# Variants of a minibinder against a Nostocales hydrogenase maturation protease

The target is a hydrogenase maturation protease from Nostocales: MDNVIINTYPAILLIGYGNELRSDDGIGQRVSNLIASWKLANLYTLCVHQLTPELAEILVNFDVAIFVDAYPATVEQDVQVSPIELVDTSVTMGHSSNPCYLLALTQALYGRSPQAWWVTVPGVNFELGETLSPVAEQKIEVALQQINHLLKTVDSR

The starting minibinder is: SLADYLDRRGKEVIRDPEERKKHFKVLKIYRKLLKSGKGAAYQFAAELAEFLLNMIAEAEEANAQ

Backbone model:
Amino acid sequence: MDNVIINTYPAILLIGYGNELRSDDGIGQRVSNLIASWKLANLYTLCVHQLTPELAEILVNFDVAIFVDAYPATVEQDVQVSPIELVDTSVTMGHSSNPCYLLALTQALYGRSPQAWWVTVPGVNFELGETLSPVAEQKIEVALQQINHLLKTVDSR
Amino acid sequence: SLADYLDRRGKEVIRDPEERKKHFKVLKIYRKLLKSGKGAAYQFAAELAEFLLNMIAEAEEANAQ
């Protein structure tokens, strides 16, 4: 029947996370909001302050997940894009809000988890504040380019 | 049981609608993990119990202000 053949594009969830009241820790949410404006049909976006366990119920519905976060780095570090591999549960203990834990929980609850990527964007100021640093603004542009490239790669599969 | 305690305290102290929704969704997951009886599920359940206790503590602090 025609509905089986038509469903060829992966369903993709992008989650930008971080505390917008901590300056560059708002990078993930900013990236997610910018990508939402691309209006891509197979791409869904979420902005959250932190990764929490109930997100497993959402994640299970997707083929691909992209997690976007800030990290404190020197000015010599850049945007990193890496696949997330589900490893032994002992690796994720003590980090209940990281993407590896959430994906492992999803697998444990539902028997499946999306293929996942972790995009980390360097920030330089994590003090209380609502304004992104100029460095963070520049690295966000790099992150958008890297995510666009990643999306083309996963869609061609 | 800890699950019953978390249910009762959540209803008593969590007033913010979005936090309340989150608390009870996570509690549902906690109960499901406990029912599975699998060893790996208990590791997740312990972390979820801690998460739920922290939500209650934060709500208590907010209410005291």

Every structure and binding effect described here is predicted by computation, and none has been measured.

## 1. p.Lys22Gln + p.Leu48Asn

In terms of binding, is p.Lys22Gln + p.Leu48Asn an improvement or a regression over the starting design, our first parent? A large regression is predicted.

In the parent, Lys22 on the binder's second helix rests against target Thr52 and Glu54, while Leu48 on its third helix meets target Pro53. The variant cannot be placed reliably on the target. Losing a positive charge beside a glutamate could be costly, as could making a hydrophobic contact polar, but we cannot separate the two.

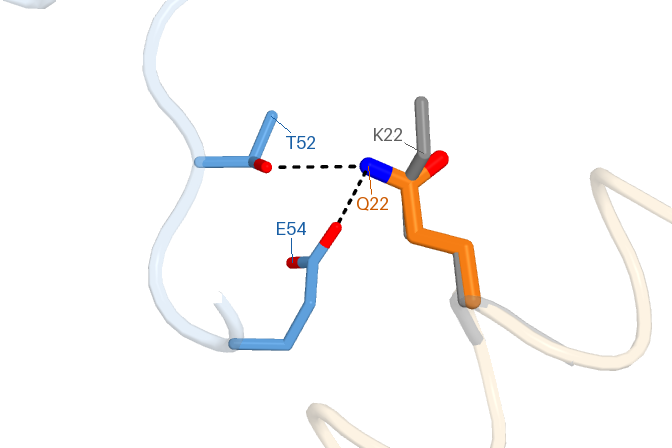
Binder p.Lys22Gln, with the old side chain in gray, the new one in orange, and target Thr52 and Glu54 in blue. Only one of the repeated predictions is pictured each time, with dashes for its possible hydrogen bonds; some don't hold up in repeat predictions, and the text doesn't count them.

## 2. p.Lys21Val + p.Glu47Asp

Would p.Lys21Val + p.Glu47Asp tighten or loosen the grip on the target? Tighten it, by prediction, and this variant becomes the parent.

Binder position 21, on helix 2, makes no lasting contact either way. On helix 3, binder Glu47 hydrogen-bonds to the backbone of target Gly94 and leans on target Tyr101. Aspartate, one carbon shorter, keeps that packing and hydrogen-bonds to Tyr101 instead. Binder Lys28 also gains a salt bridge to target Glu57. The redirected hydrogen bond is a plausible contributor, though neither mutation is tested alone.

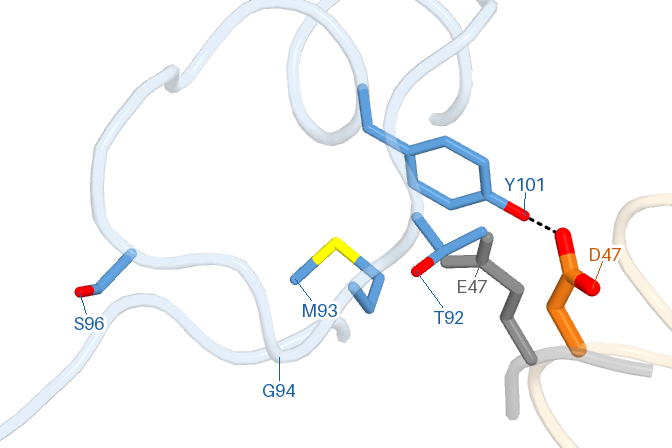
Binder p.Glu47Asp with target Thr92, Met93, Gly94, Ser96 and Tyr101.

## 3. p.Arg31Lys + p.Phe44Pro

What happens to binding with p.Arg31Lys + p.Phe44Pro? It is predicted to fall sharply.

Binder Phe44, on helix 3, lays its ring against Tyr101, Ala104, Leu105 and Ala108 of a target helix. Proline only grazes Tyr101, and it also tends to disrupt helices. Binder Leu48 picks up target Leu105, but the bridge from binder Lys28 to target Glu57 disappears. Since binder position 31, on helix 2, has no stable contact before or after, the lost ring is the likelier cause.

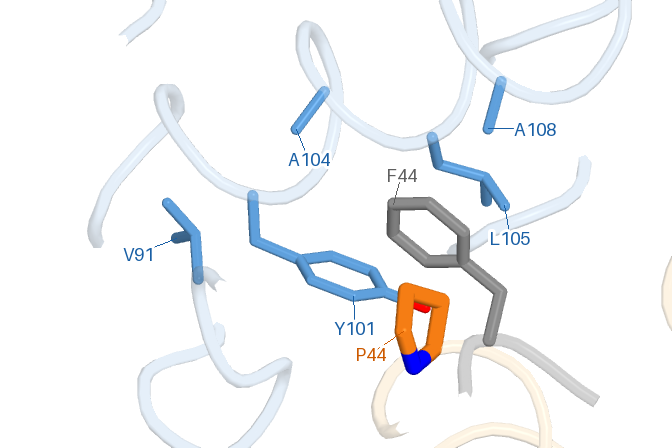
Binder p.Phe44Pro with target Val91, Tyr101, Ala104, Leu105 and Ala108.

## 4. p.Val26Ile + p.Ala40Asn

How would you rate p.Val26Ile + p.Ala40Asn: does it help, hurt or do nothing? It helps predicted binding, and both mutations pass into the new parent.

On helix 2, binder Val26 touches target Pro53, and the slightly larger isoleucine reaches target Glu54 as well. In a binder loop, Ala40 has no regular partner, whereas Asn40 just brushes target Ala108. Each mutation adds a little contact, so we cannot assign the gain to either.

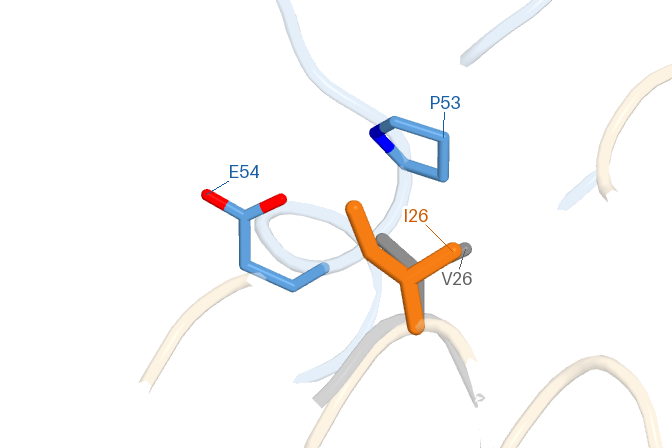
Binder p.Val26Ile with target Pro53 and Glu54.

## 5. p.Lys22Asn + p.Lys32Gly

In your view, is p.Lys22Asn + p.Lys32Gly a gain or a loss for binding? Seemingly a heavy loss, as modelled.

Both lysines lie on binder helix 2, Lys22 against target Glu54 and Lys32 against target Leu109. Asparagine is shorter and uncharged, while glycine removes the side chain and can destabilise a helix. No dependable bound arrangement emerges, and either mutation could be responsible.

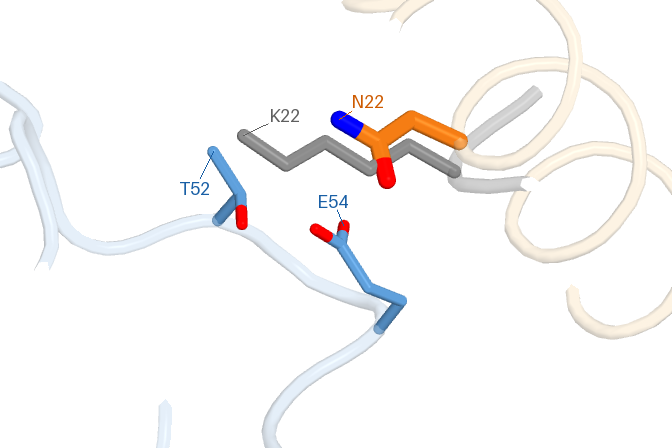
Binder p.Lys22Asn with target Thr52 and Glu54.

## 6. p.Lys25Gly

Is complex formation favoured or disfavoured by p.Lys25Gly? Disfavoured, according to the prediction.

Binder Lys25, on helix 2, lies along target Glu54, which glycine hardly reaches. Binder Ile29 gains contact with Glu54, but binder Lys32 lets go of target Leu109. The cost may come from lost packing, from removing a positive charge near an acidic surface, or from a more flexible helix.

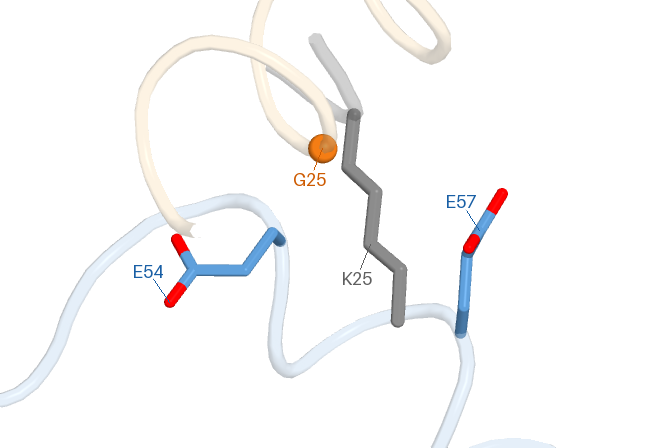
Binder p.Lys25Gly with target Glu54 and Glu57.

## 7. p.Ile26Arg + p.Phe44Ile

Is p.Ile26Arg + p.Phe44Ile an improvement on the parent or a regression? A severe regression in computed binding.

Binder Arg26 meets target Thr52 and Pro53 and forms a salt bridge with Glu54. Binder Ile44, however, leaves the target helix that phenylalanine covers and touches target Thr92. The whole binder shifts: its Ile29 and Tyr30 settle on target Pro53, and its Lys38 hydrogen-bonds to the backbone of target Ala108. Meanwhile binder Lys22 loses target Glu54, and binder Asp47 loses target Tyr101 entirely. New contacts, even a salt bridge, need not repay those given up.

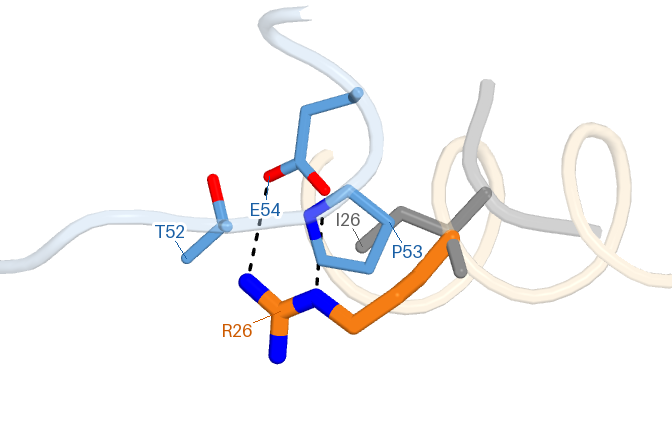
Binder p.Ile26Arg with target Thr52, Pro53 and Glu54.

## 8. p.Ile29Gln

Would p.Ile29Gln tighten or loosen the binder's hold? It is expected to tighten it, and the variant takes over as parent.

On helix 2, binder Ile29 rests on target Leu109. Glutamine keeps that contact, lies against target Pro53 and hydrogen-bonds to its backbone. The amide probably helps by satisfying a backbone carbonyl among largely nonpolar side chains. Elsewhere, binder Lys25 gains a salt bridge to target Glu57, binder Lys32 reaches target Tyr110, and binder Leu48 reaches target Leu105, suggesting a closer fit overall.

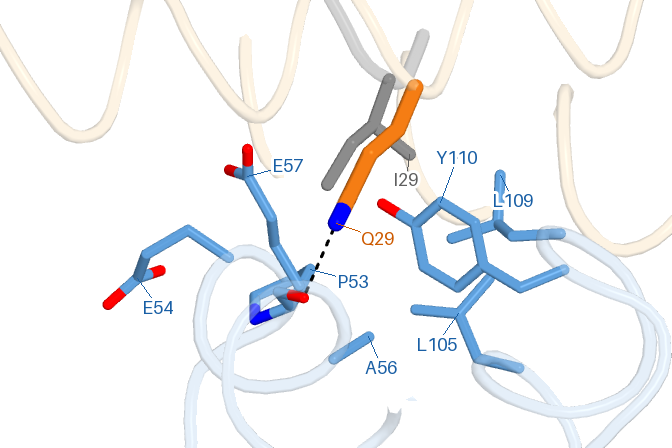
Binder p.Ile29Gln with target residues including Pro53, Glu57, Leu105, Leu109 and Tyr110.

## 9. p.Phe51Asp

What does p.Phe51Asp do to binding? Predicted binding drops steeply.

Binder Phe51, on helix 3, covers target Thr52 and Pro53. With aspartate there, the complex has no convincing geometry. A small, charged group is a poor substitute for a broad ring, and its negative charge may also be unwelcome near target Glu54.

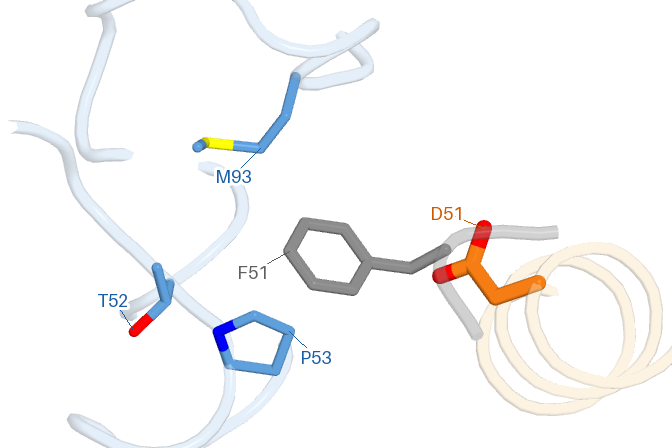
Binder p.Phe51Asp with target Thr52, Pro53 and Met93.

## 10. p.Gln29Arg

Does p.Gln29Arg help, hurt or leave binding alone? It hurts modelled binding badly.

Binder Gln29 fits between target Pro53 and Leu109 and bonds to the Pro53 backbone. Arginine can also donate hydrogen bonds, but it is longer and charged, and the variant finds no settled position. Because both isoleucine and glutamine are accommodated, we may infer that this spot prefers a neutral side chain of moderate size.

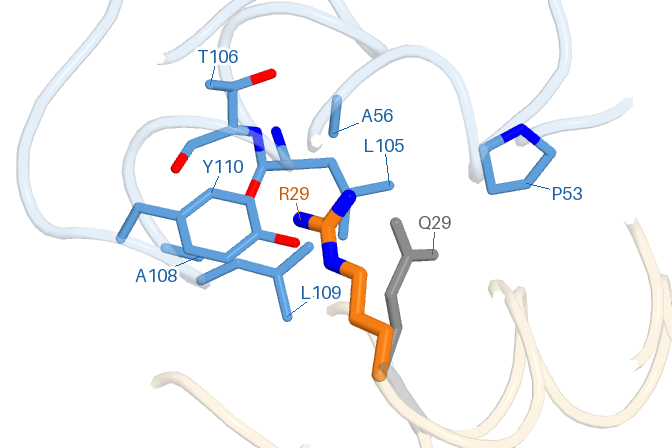
Binder p.Gln29Arg, laid onto the parent's pose, with target residues including Pro53, Ala56, Leu105 and Leu109.

## 11. p.Asn40Ile

Would you call p.Asn40Ile a gain or a loss? Seemingly a large loss in predicted binding.

In this parent, the binder's loop residue Asn40 has no persistent contact with the target, yet isoleucine leaves the binding mode uncertain. The contacts do not explain this. Perhaps the loop needs a shape that alanine and asparagine allow but a bulky, β-branched residue resists.

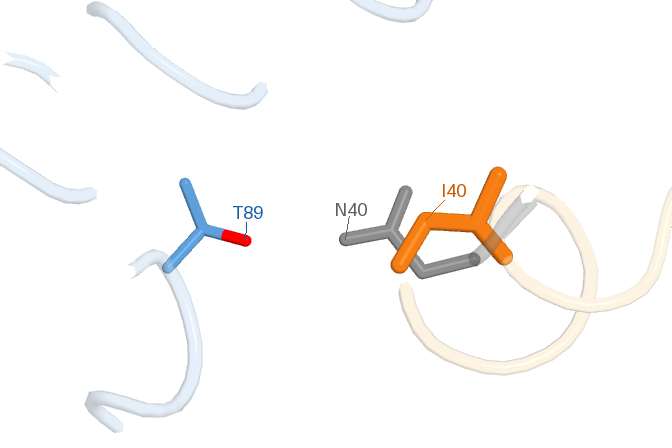
Binder p.Asn40Ile, overlaid on the parent's pose, with target Thr89.

## 12. p.Phe44Gln

Does p.Phe44Gln favour or disfavour the complex? It strongly disfavours it in the computation.

Here binder Phe44 changes alone, and no trustworthy placement remains. Glutamine sits comfortably in helices, so helix disruption is an unlikely explanation. More probably, the hydrophobic patch of target Tyr101, Ala104, Leu105 and Ala108 needs a broad nonpolar ring, which also fits the proline and isoleucine variants.

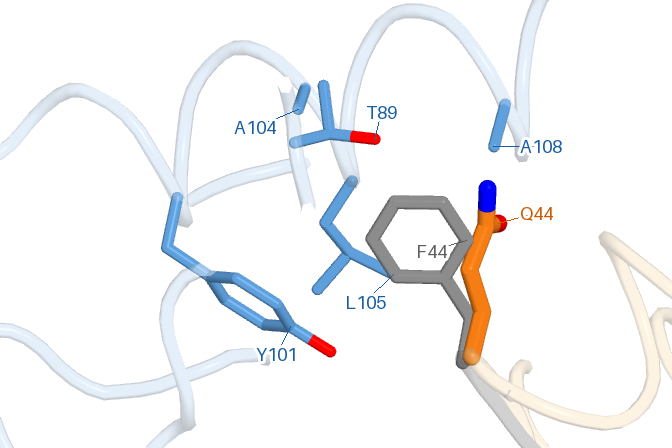
Binder p.Phe44Gln, laid onto the parent's pose, with target Thr89, Tyr101, Ala104, Leu105 and Ala108.

## 13. p.Lys25Ala + p.Lys32Ser

For binding, is p.Lys25Ala + p.Lys32Ser a step forward or back? It is predicted to be a long step back.

In the parent, binder Lys25 touches target Glu54 and pairs its charge with Glu57, while binder Lys32 lies against target Leu109 and Tyr110. Lysine offers both a charged tip and a long hydrocarbon stem. Alanine and serine supply neither, which may be why the variant has no clear docking arrangement, though each mutation's share is unknown.

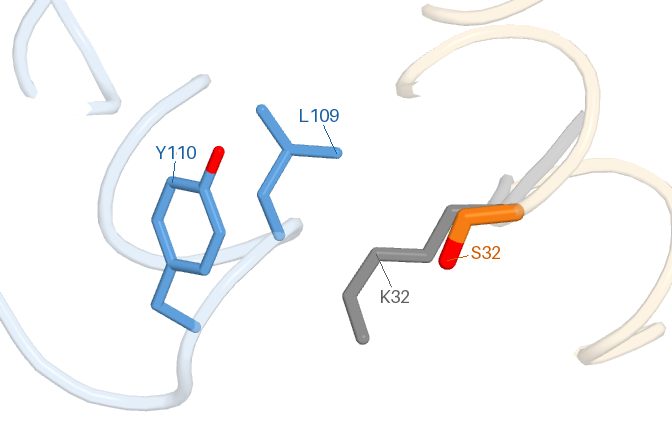
Binder p.Lys32Ser, overlaid on the parent's pose, with target Leu109 and Tyr110.

## 14. p.Lys32Phe

Would p.Lys32Phe tighten or loosen the grip? Loosen it greatly, by prediction.

Binder Lys32 lies on target Leu109 and Tyr110, neighbours that might seem to welcome phenylalanine. Yet the variant cannot be positioned with any certainty, and the parent's contacts do not tell us why. The site may need a long, flexible chain that can pack while leaving its tip in water.

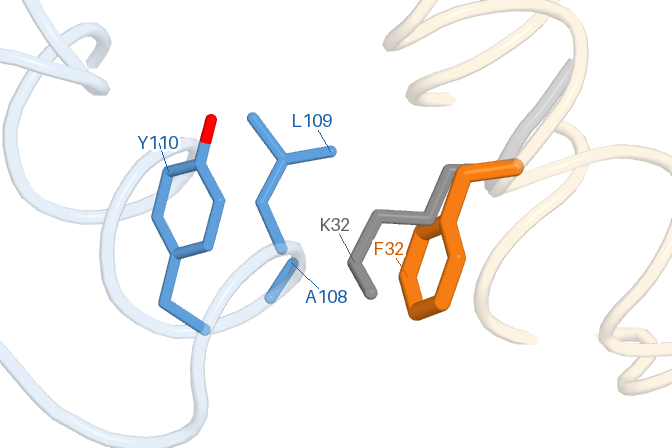
Binder p.Lys32Phe, laid onto the parent's pose, with target Ala108, Leu109 and Tyr110.

## 15. p.Ile26Val

What happens to binding with p.Ile26Val? It is predicted to stay about where it is, and the parent keeps Ile26.

Binder Val26 now touches both target Pro53 and Glu54, as isoleucine does. The salt bridge from binder Lys25 to target Glu57 is lost without evident cost. With Gln29 present, then, isoleucine's extra carbon seems to matter little, which is further reason not to credit it alone for variant 4.

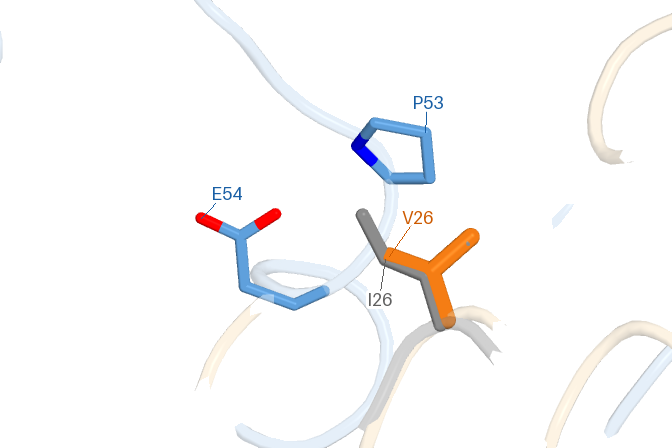
Binder p.Ile26Val with target Pro53 and Glu54.

## 16. p.Lys22Met + p.Ile26Pro

Is p.Lys22Met + p.Ile26Pro helpful, harmful or neutral? Very harmful to computed binding.

Methionine keeps much of the length of binder Lys22 but removes its charge beside target Glu54. Proline replaces binder Ile26, which covers target Pro53 and Glu54, and may distort helix 2 because it lacks a backbone amide hydrogen. Either could explain why no well-defined complex appears.

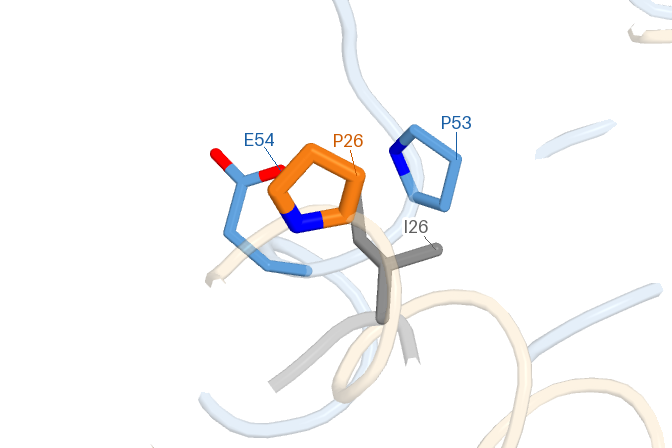
Binder p.Ile26Pro, overlaid on the parent's pose, with target Pro53 and Glu54.

## 17. p.Lys22Arg + p.Phe51Tyr

Do you expect a gain or a loss from p.Lys22Arg + p.Phe51Tyr? Seemingly neither: the prediction is a wash, and the parent stays.

Binder Arg22 touches target Thr52 and Glu54 and forms a salt bridge with the latter. Binder Tyr51 keeps a ring on target Thr52 and Pro53 and extends to Met93. Against this, binder Lys25 loses its bridge to target Glu57. Preserving the positive charge and the aromatic ring appears sufficient, while the added contacts bring no net benefit.

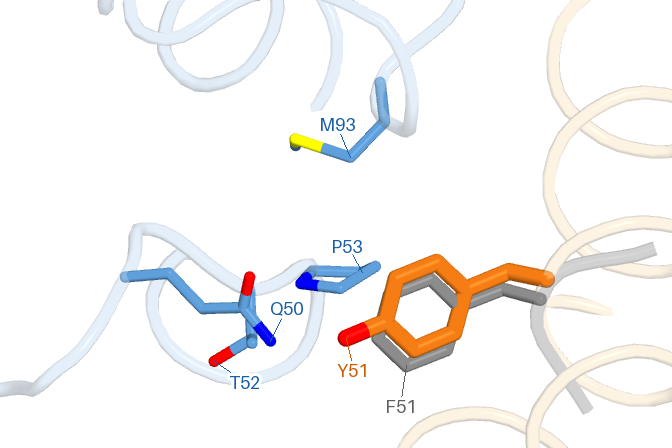
Binder p.Phe51Tyr with target Gln50, Thr52, Pro53 and Met93.

## 18. p.Lys22Glu + p.Phe44Val

Is association with the target favoured or disfavoured by p.Lys22Glu + p.Phe44Val? Strongly disfavoured, as modelled.

Glutamate at binder position 22 would put a negative charge beside target Glu54. Valine at binder position 44 is probably too small to span the target patch from Tyr101 to Ala108. No reliable bound structure results. Since replacing Phe44 alone can be this damaging, we cannot tell how much the charge reversal adds.

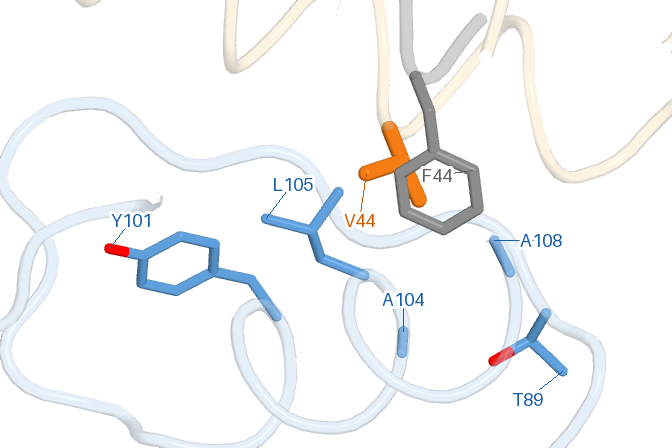
Binder p.Phe44Val, laid onto the parent's pose, with target Thr89, Tyr101, Ala104, Leu105 and Ala108.

## 19. p.Lys25Leu + p.Leu48Val

Is p.Lys25Leu + p.Leu48Val an improvement or a regression over the parent? A regression in predicted binding.

Binder Leu25 still lies against target Glu54 but cannot form a salt bridge with Glu57. Binder Leu48 contacts target Pro53 and Leu105, whereas the shorter valine only skims Leu105. Variants 15 and 17 lose the same bridge and remain level, so the thinner packing at position 48 is the likelier cause, though it is not isolated.

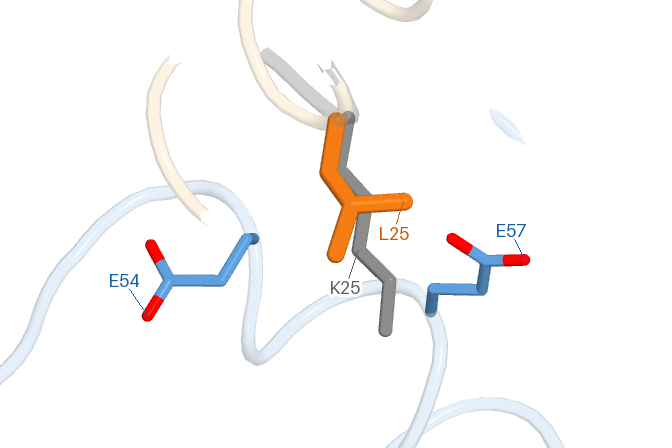
Binder p.Lys25Leu with target Glu54 and Glu57.

## What the target wants

The best design is variant 8, which carries p.Lys21Val + p.Val26Ile + p.Ile29Gln + p.Ala40Asn + p.Glu47Asp. It is predicted to bind far better than the start, with a confidently modelled interface.

Its sequence is: SLADYLDRRGKEVIRDPEERVKHFKILKQYRKLLKSGKGNAYQFAADLAEFLLNMIAEAEEANAQ

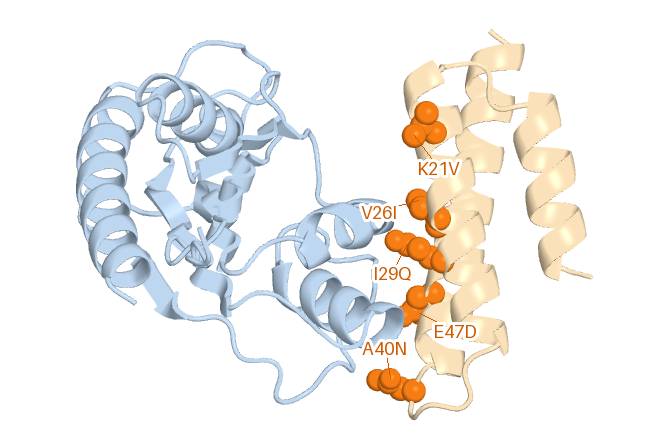
The final complex, with the target in pale blue, the binder in pale orange, and side chains that differ from the start as orange spheres.

On binder helix 3, the predictions favour broad hydrophobic side chains: phenylalanine at 44 for target Tyr101, Ala104, Leu105 and Ala108, leucine at 48 for target Pro53 and Leu105, and an aromatic ring at 51 for target Thr52 and Pro53. Beside them, binder Asp47 supplies a hydrogen bond to target Tyr101.

On binder helix 2, they favour long, positive side chains at 22 and 25, facing target Glu54 and Glu57, and isoleucine or valine at 26. Glutamine at 29, bonded to the backbone of target Pro53, has the clearest individual benefit. Binder Lys32 and Leu33 cover target Leu109, with the lysine also reaching Tyr110.

The predictions argue against replacing the binder's rings at 44 and 51 with small or polar nonaromatic residues, and against proline or glycine at its helical contact positions. They also disfavour arginine at 29, phenylalanine at 32 and isoleucine at loop position 40.